Student: The binder covers a surface of the target, an mRNA interferase, made of a proline-rich loop, a short strand and neighbouring helices.

The target sequence is: MSVRRGDIYWVAFDPVKGSEQGGLRPAVVVQNDVGNRYSPTTIVAAITRTLPPRPYPFTVIVSPEESGLPEVSLINCGQLATIQQAGPASRLRPPRGEDRVRPIGRVSDERMRDVNDALRFSLELS

The starting minibinder is: GKRIEFFFPFEDPENGPLSPKRQAYMKRNALVIYNYYDKQVKKGKFKDATFEDLEDGFRVTLIEL

Backbone model:
Amino acid sequence: MSVRRGDIYWVAFDPVKGSEQGGLRPAVVVQNDVGNRYSPTTIVAAITRTLPPRPYPFTVIVSPEESGLPEVSLINCGQLATIQQAGPASRLRPPRGEDRVRPIGRVSDERMRDVNDALRFSLELS
Amino acid sequence: GKRIEFFFPFEDPENGPLSPKRQAYMKRNALVIYNYYDKQVKKGKFKDATFEDLEDGFRVTLIEL
């Protein structure tokens, strides 16, 4: 079972000592699906509902219709993490009240093209 | 009510003007905020939402109840 590019999961970005649920944020998978299928790790970009007054060019702002999340959200392509897809070291977390990790949303293919451009900006790629 | 502003500049202080492609993607970001909150205004949950296409960027202004 591998994650897919564009899927959104709960991820423990800042694991809090003594609490699994500390530092939980939604995050979108940005690693390509070849890597997702054959690597034990994936790469995610953090998502927040906090909209700054001057959003950086490496952010993508998505509607609920575009993401499946309940509110307008910001994908921060400057905040990336490499995480294990499974096992005890995995930072993927199940939704509240559930016992299995699953996607909680998916970024539309159209907006994933903007995520590609945000990643290029964040990493200084052409 | 409280006034909230978002500004999406066409120029980055470090790197100069954004390309037309990046300006278009920045417009999509601004319009997501505007469209979402315009719906909230229509539902009576916000007082106003505006989008401005300015010479130096895009601005979205929200007014809370």
């Amino acid at each position: 079972m591998s994650v897919r590019r564009g899927d959104i999961y709960w991820v423990a970005f800042d694991p809090v000592k003594g609490s699994e649920q500390g530092g939980l944020r939604p995050a979108v998978v940005v690693q390509n699906d070849v890597g997702n299928r054959y690597s034990p790790t994936t790469i995610v970009a953090a998502i927040t509902r906090t909209l700054p007054p001057r959003p950086y060019p490496f952010t993508v702002i998505v509607s609920p219709e575009e993401s499946g999340l309940p509110e307008v959200s910001l994908i921060n392509c400057g905040q990336l993490a490499t995480i294990q897809q499974a096992g005890p070291a995995s930072r993927l977390r199940p939704p509240r009240g559930e016992d299995r990790v699953r996607p909680i949303g998916r970024v539309s293919d159209e907006r994933m093209r903007d995520v590609n451009d945000a990643l290029r900006f964040s990493l200084e790629l052409s | 009510g409280k006034r909230i502003e978002f500004f999406f500049p066409f120029e980055d202080p470090e790197n100069g003007p954004l390309s037309p492609k990046r300006q278009a993607y920045m417009k999509r970001n601004a319009l997501v905020i505007y469209n979402y909150y315009d719906k909230q205004v229509k539902k009576g949950k916000f007082k106003d939402a505006t989008f401005e296409d300015l010479e130096d960027g895009f601005r979205v202004t929200l007014i809370e109840l």

How is each candidate judged?

Tutor: Against the reference, meaning the best design so far. The structures are predicted, and every change in binding is computed from them rather than measured.

Student: The binder's helix residue Y36 rests against target P64 and V72. Should I worry that Y36M might hurt binding?

Tutor: Yes, binding is predicted to worsen. Methionine reaches the same residues, so the contacts alone don't explain it, though a flat ring may cover proline better than a flexible chain does. The starting design remains the reference.

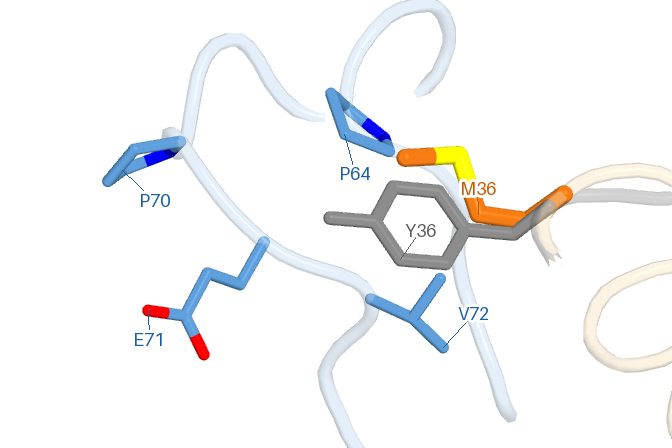
Y36M, with the old side chain gray, the new one orange, and target P64, P70, E71 and V72 blue. Here and below, any dashes link polar atoms that lie close in one sampled model; the text follows the consensus of the predictions, so the two can differ.

Student: Binder F8 lies against target P55 and I61, while R28 forms a salt bridge with target D114 near R111. Does binding rise after F8L with R28L?

Tutor: No, predicted binding falls sharply. The binder cannot be placed reliably, so there are no new contacts to interpret. Losing the ring, the salt bridge or both could be responsible.

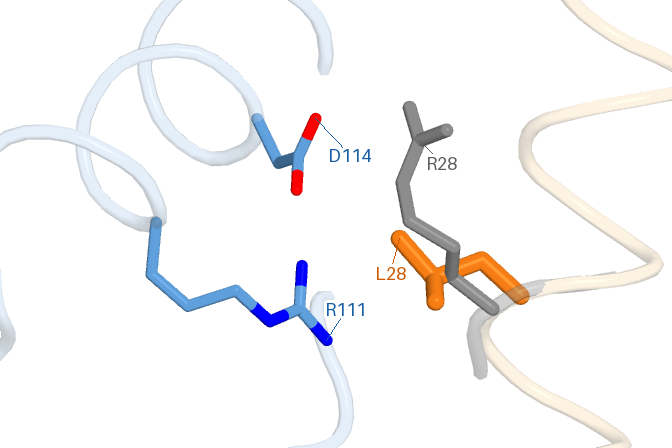
R28L beside target R111 and D114.

Student: D12, in a binder loop, has no lasting contact with the target. What does D12Y do to the interaction?

Tutor: It tightens the modelled interaction. Tyrosine hydrogen-bonds to the backbone of target P55 and lies against Y56 and P57. Binder N15, L18 and M26 also gain contacts. A large ring probably lets this loop cover nonpolar surface that aspartate cannot. D12Y joins the reference.

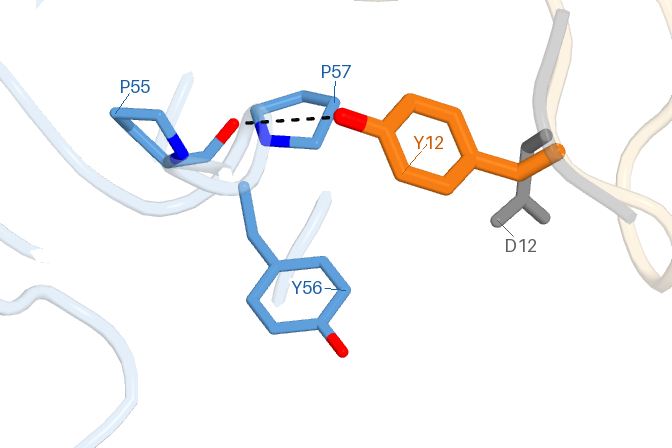
D12Y with target P55, Y56 and P57.

Student: Binder R28 pairs with target D114, and I33 touches target L51 and I61. How would you classify R28P with I33F?

Tutor: Strongly affinity-reducing, by prediction. P28 only grazes target R111 and D114, F33 keeps L51 but loses I61, and binder Y25 loses its hold on target P57. Proline lacks a backbone amide hydrogen and may distort the helix, but its effect isn't separated from that of I33F.

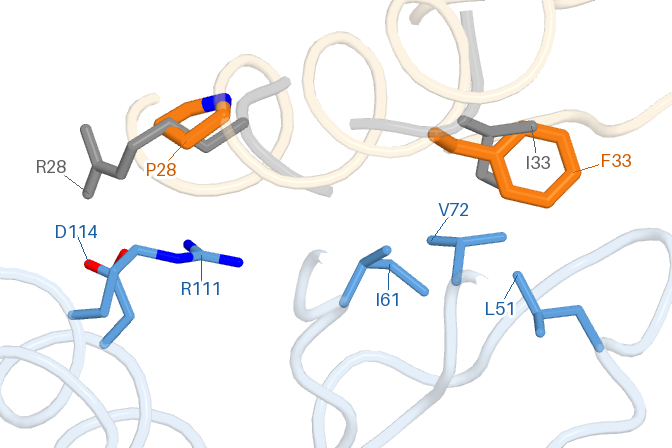
I33F and R28P with target L51, I61, V72, R111 and D114.

Student: Binder N29 hydrogen-bonds to target R111 and the backbone of T59 and I61, and nestles against V60 and I61. Could N29Y wreck binding?

Tutor: Yes, binding is predicted to be far worse, and no trustworthy arrangement of the complex emerges. Asparagine's small amide can both donate and accept hydrogen bonds along the target's strand, a job for which tyrosine is probably too bulky.

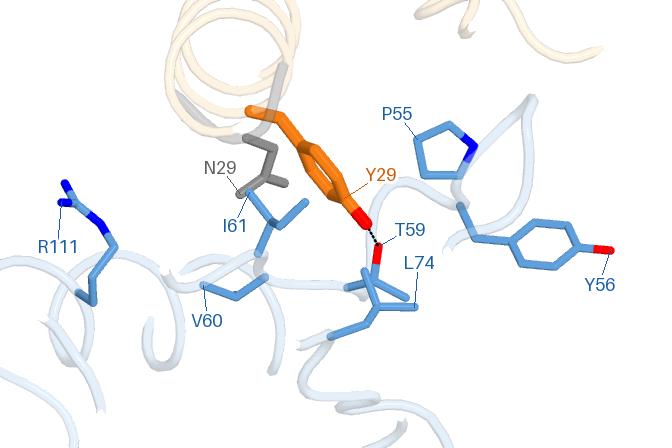
N29Y amid target residues including T59, V60, I61 and R111.

Student: Binder V32 sits against target I61, V62, S63 and V72. Does binding rise with V32A?

Tutor: No, it is expected to fall. Alanine reaches only I61. Binder F8 also loses target I61, and N29 loses its hydrogen bond to target R111. Valine seems to fill this space in a way that helps seat its neighbours.

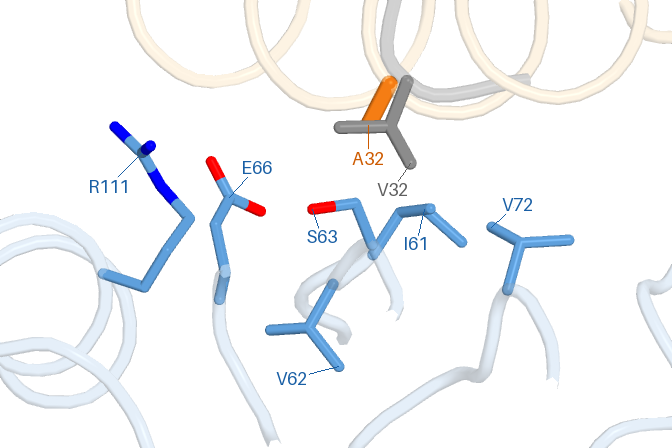
V32A with target I61, V62, S63, E66, V72 and R111.

Student: On the binder's first strand, E5 grazes target P53 and F8 contacts P55 and I61. What do E5D and F8Y do together?

Tutor: They greatly loosen the predicted interaction. D5 stays marginal, while Y8 keeps target P55 but loses I61. The added hydroxyl may be unwelcome in a nonpolar spot, although this candidate doesn't isolate it.

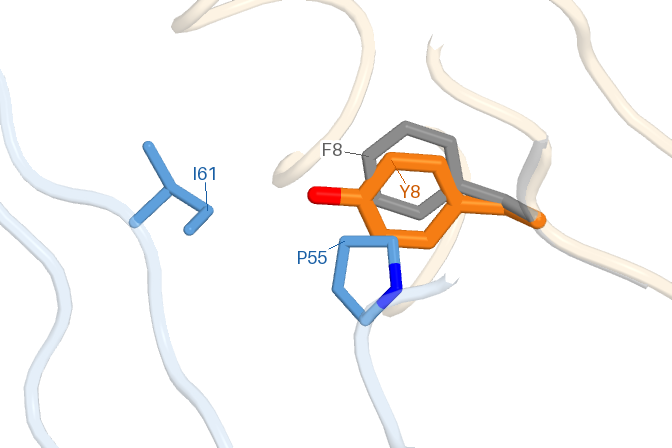
F8Y beside target P55 and I61.

Student: Binder N15 in the loop and R22 in the helix both touch target F121. Is N15F with R22Y enhancing, reducing or neutral?

Tutor: Affinity-enhancing, as computed. F15 spans target Y56, F58 and F121, while Y22 lies against D117 and F121 and hydrogen-bonds to the D117 backbone. Binder E14 gains a hydrogen bond to target Y56. The new rings plausibly suit this aromatic patch. They share the credit, and both enter the reference.

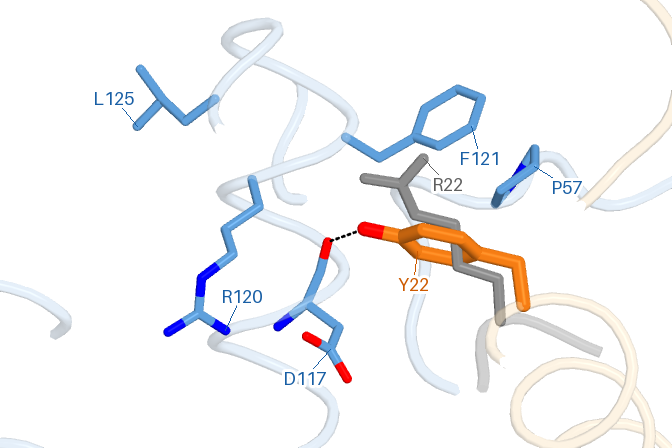
R22Y with target P57, D117, R120, F121 and L125.

Student: Binder F8 covers target P55 and I61, and Y36 covers P64 and V72. Should F8M with Y36W worry me?

Tutor: No, the pair seems to leave predicted binding alone. M8 loses target I61, while W36 keeps its partners and adds E65. Each may be tolerated, or a gain may offset a loss. The reference is unchanged.

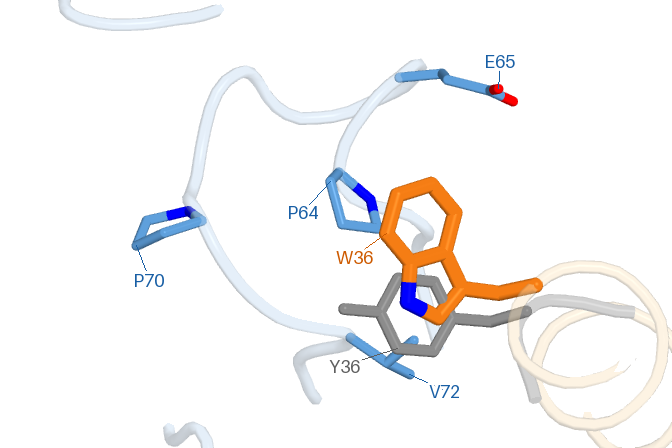
Y36W with target P64, E65, P70 and V72.

Student: In the binder's helix, Y25 hydrogen-bonds to the backbone of target P57 and T59 and touches P57, V60, D114 and A118. Binder K39 brushes target E65. Does binding rise after Y25W with K39H?

Tutor: No, it falls in the prediction. W25 adds target D117 but loses the T59 bond, H39 has no stable partner, and binder N29 loses target V60. Tryptophan may crowd the site, though K39H could contribute.

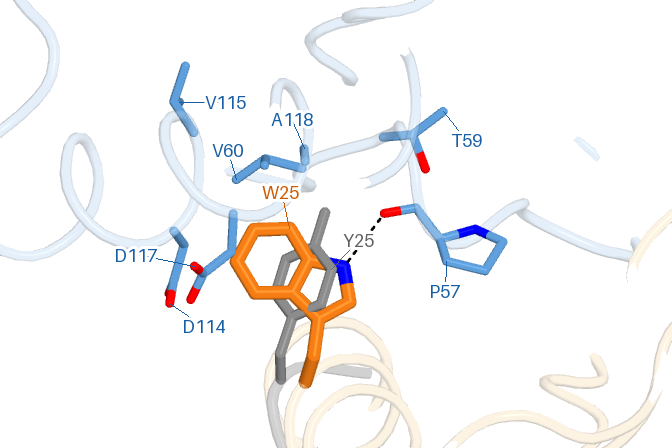
Y25W among target residues including P57, T59, V60, D114 and D117.

Student: Binder F15 meets target Y56, F58 and F121, and I33 meets L51 and I61. What does F15I with I33M do?

Tutor: Nothing notable; the modelled interaction holds. I15 keeps only target F121 and M33 only I61, while binder R28 gains a salt bridge to target D117. That might compensate, but the contacts don't clearly explain the tie. Neither substitution is kept.

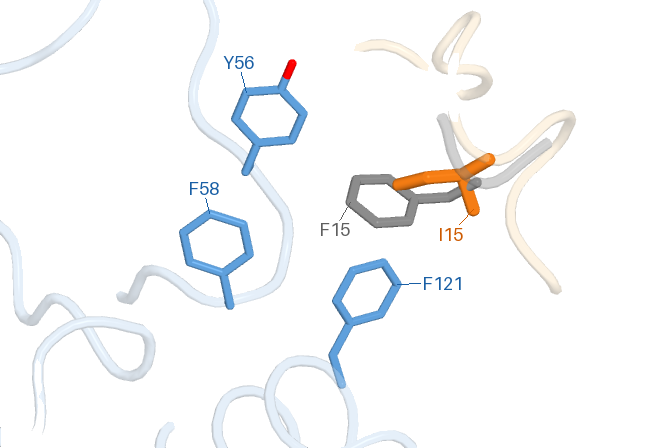
F15I with target Y56, F58 and F121.

Student: Binder Y12 lies along target R54, Y56 and P57 and hydrogen-bonds to the P55 backbone. How does Y12W classify?

Tutor: Neutral for predicted affinity. Tryptophan covers target R54 through P57 without that hydrogen bond, and binder E14 and M26 lose target Y56. Aromatic coverage may matter more here than the bond does. The reference keeps tyrosine.

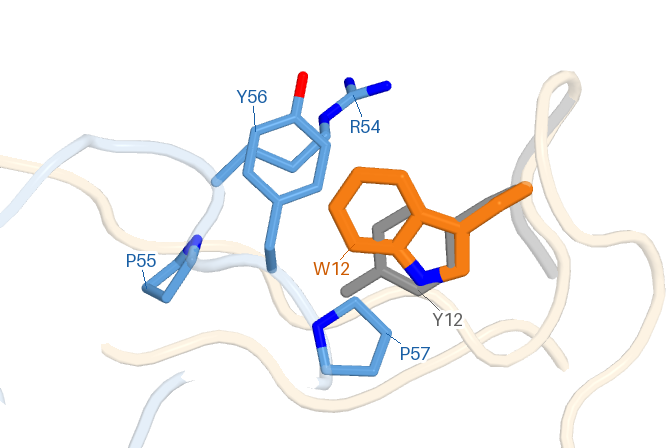
Y12W along target R54, P55, Y56 and P57.

Student: The binder's loop residue P13 hardly reaches target R54. Is P13D a threat to binding?

Tutor: No, computed binding stays about the same. Aspartate makes no persistent contact despite the nearby arginine, so this position probably contributes little directly. P13 stays.

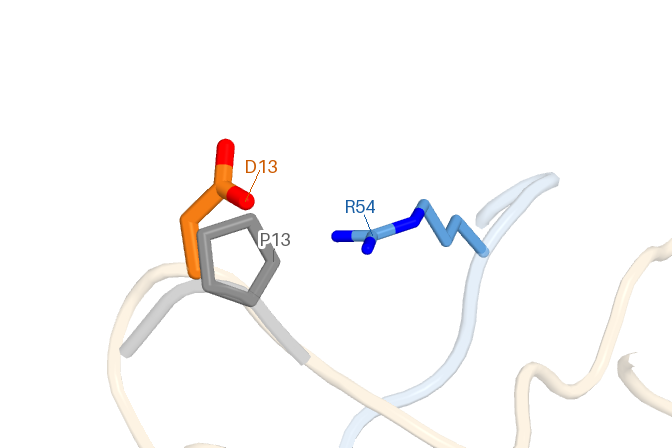
P13D near target R54.

Student: Binder E5 skims target P53, and F6 rests on L51, P52 and P53. Does binding rise after E5D with F6Y?

Tutor: No, it is predicted to stay flat, so neither is adopted. Both positions keep their contacts, suggesting that position 6 has room for a hydroxyl. Since E5D is tolerated here, F8Y becomes the likelier cause of the earlier drop with E5D.

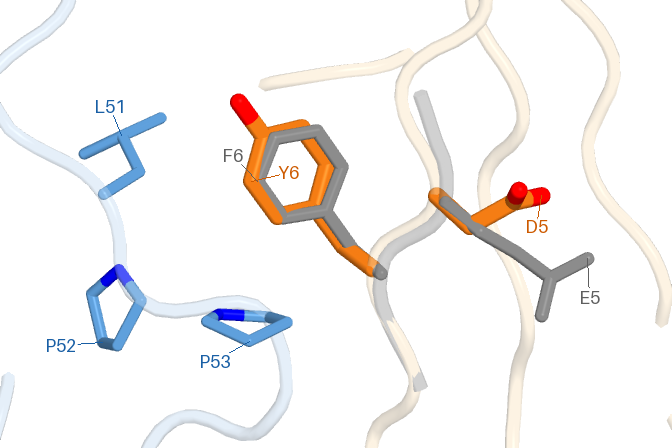
F6Y and E5D with target L51, P52 and P53.

Student: L18, in the binder's loop, touches target P57 and F121. What does L18F do to the interaction?

Tutor: It loosens it, according to the prediction. Phenylalanine has the same partners, but binder P9 and Y12 stop packing against target R54, and E14 loses its hydrogen bond to target Y56. Although Y12 gains a bond to the R54 backbone, the larger ring may push the loop into a poorer fit.

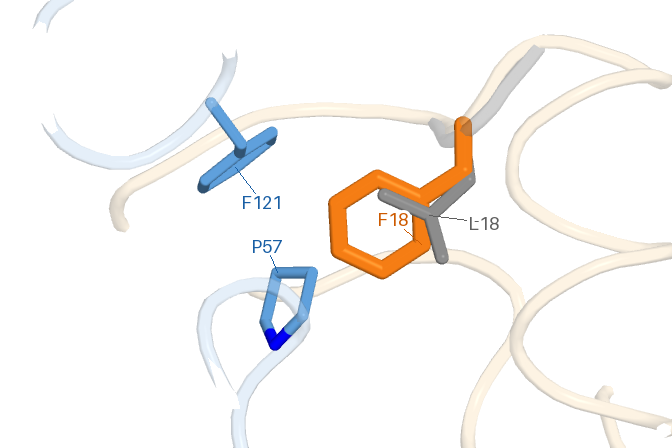
L18F beside target P57 and F121.

Student: Binder Y25 has its hydrogen bonds to the backbone of target P57 and T59, plus packing against P57, V60, D114 and A118. Which class does Y25L fall into?

Tutor: Affinity-enhancing in the model, and it becomes the reference. Leucine touches only target D114, and binder Y12 loses target R54, so the contacts don't explain the gain. Perhaps a smaller side chain lets the helix settle more comfortably, which would also fit the poorer candidate containing Y25W.

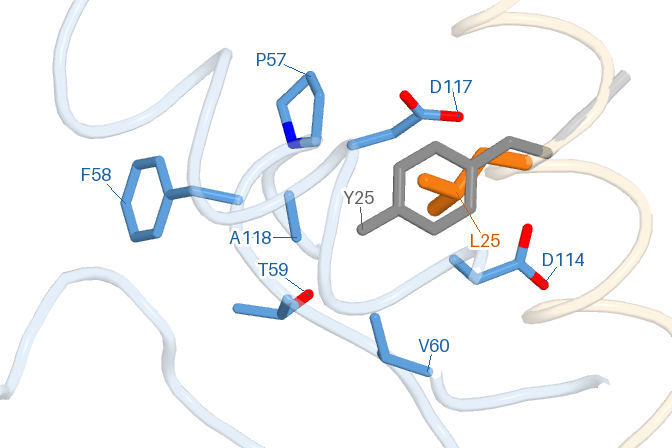
Y25L among target residues including P57, T59, V60, D114 and A118.

Student: Binder D48 and T61, on its second and third strands, have no regular contact with the target. Might D48S with T61I harm binding?

Tutor: No, predicted binding is essentially unchanged. Neither new residue engages the target, presumably because both lie outside the interface. They aren't carried forward.

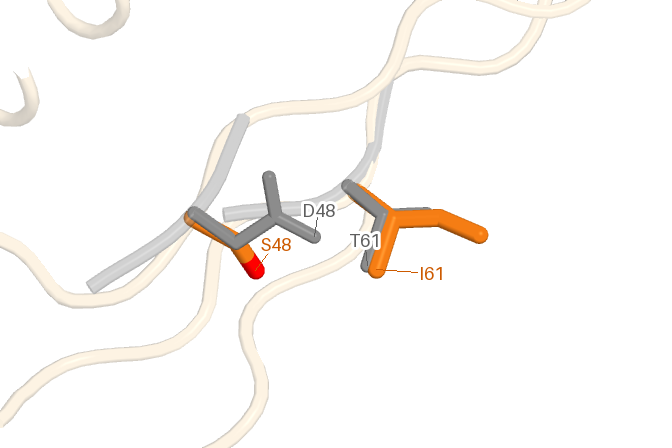
D48S and T61I on the binder, with no target residue near enough to draw.

Student: Binder F6 covers target L51, P52 and P53, and F8 covers P55 and I61. Does F6L with F8K raise binding?

Tutor: No, computed binding falls steeply. L6 retains only target P53 and K8 only P55, and a new salt bridge from binder E14 to target R54 doesn't rescue it. Removing both rings while placing a charge by nonpolar surface is the likely cost.

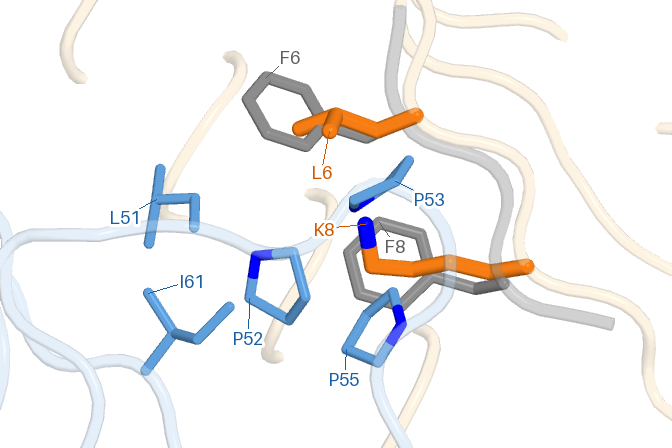
F6L and F8K with target L51, P52, P53, P55 and I61.

Student: The binder's loop residue E11 just brushes target R54, and V32 fits against I61, V62 and S63. What do E11Q and V32W do?

Tutor: They weaken the predicted interaction. Q11 has no steady partner. W32 keeps target I61 and S63 and reaches E66 and R111, but loses V62, while binder F8 loses target I61. E11Q isn't ruled out, but alongside V32A this suggests that valine is about the size that fits.

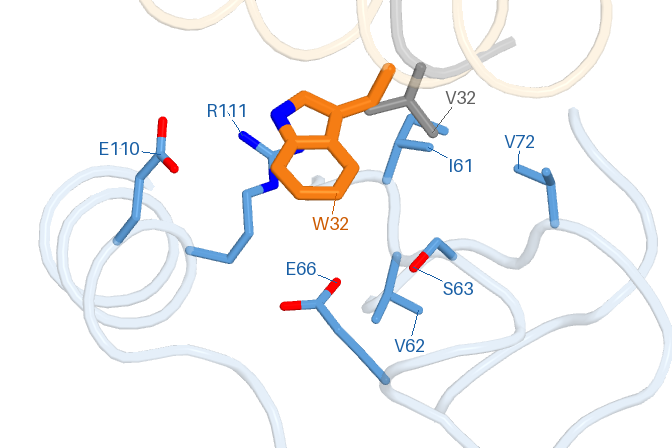
V32W among target residues including I61, V62, S63, E66 and R111.

Student: Which design comes out best overall?

Tutor: The one carrying D12Y, N15F, R22Y and Y25L. It is predicted to bind far better than the start, and its interface is modelled with confidence.

Its sequence is: GKRIEFFFPFEYPEFGPLSPKYQALMKRNALVIYNYYDKQVKKGKFKDATFEDLEDGFRVTLIEL

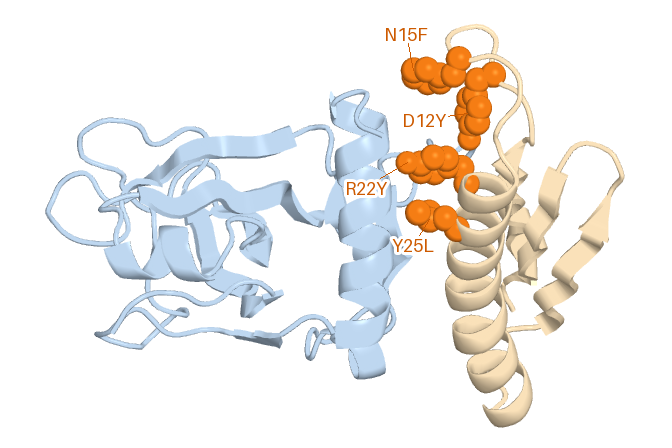
The whole final complex, with the target pale blue, the binder pale orange and the side chains that differ from the start as orange spheres.

Student: So what does this target want from a binder?

Tutor: The predictions favor broad nonpolar coverage of its proline-rich loop. On the binder's strand, that means phenylalanine or tyrosine at 6, a backbone hydrogen bond from F7 to target P53, and phenylalanine at 8 against target P55 and I61, though methionine passes alongside Y36W. In the binder's loop, they favor a large aromatic at 12 and leucine at 18. Binder F15 and Y22 help as a pair around target F121, although isoleucine at 15 is tolerated with I33M.

Along the binder's helix, they favor leucine over larger rings at 25, asparagine at 29 to bond with the target's strand, valine at 32, a nonpolar chain at 33 and an aromatic at 36. Binder K21 and R28 supply salt bridges to target D117 and D114.

They argue against tyrosine at 29, alanine at 32, phenylalanine at 18 and methionine at 36. With less certainty, because these substitutions come in pairs, they also disfavor leucine, tyrosine or lysine at 8, proline or leucine at 28, and tryptophan at 32. How well a side chain fits appears to matter more than how many residues it touches.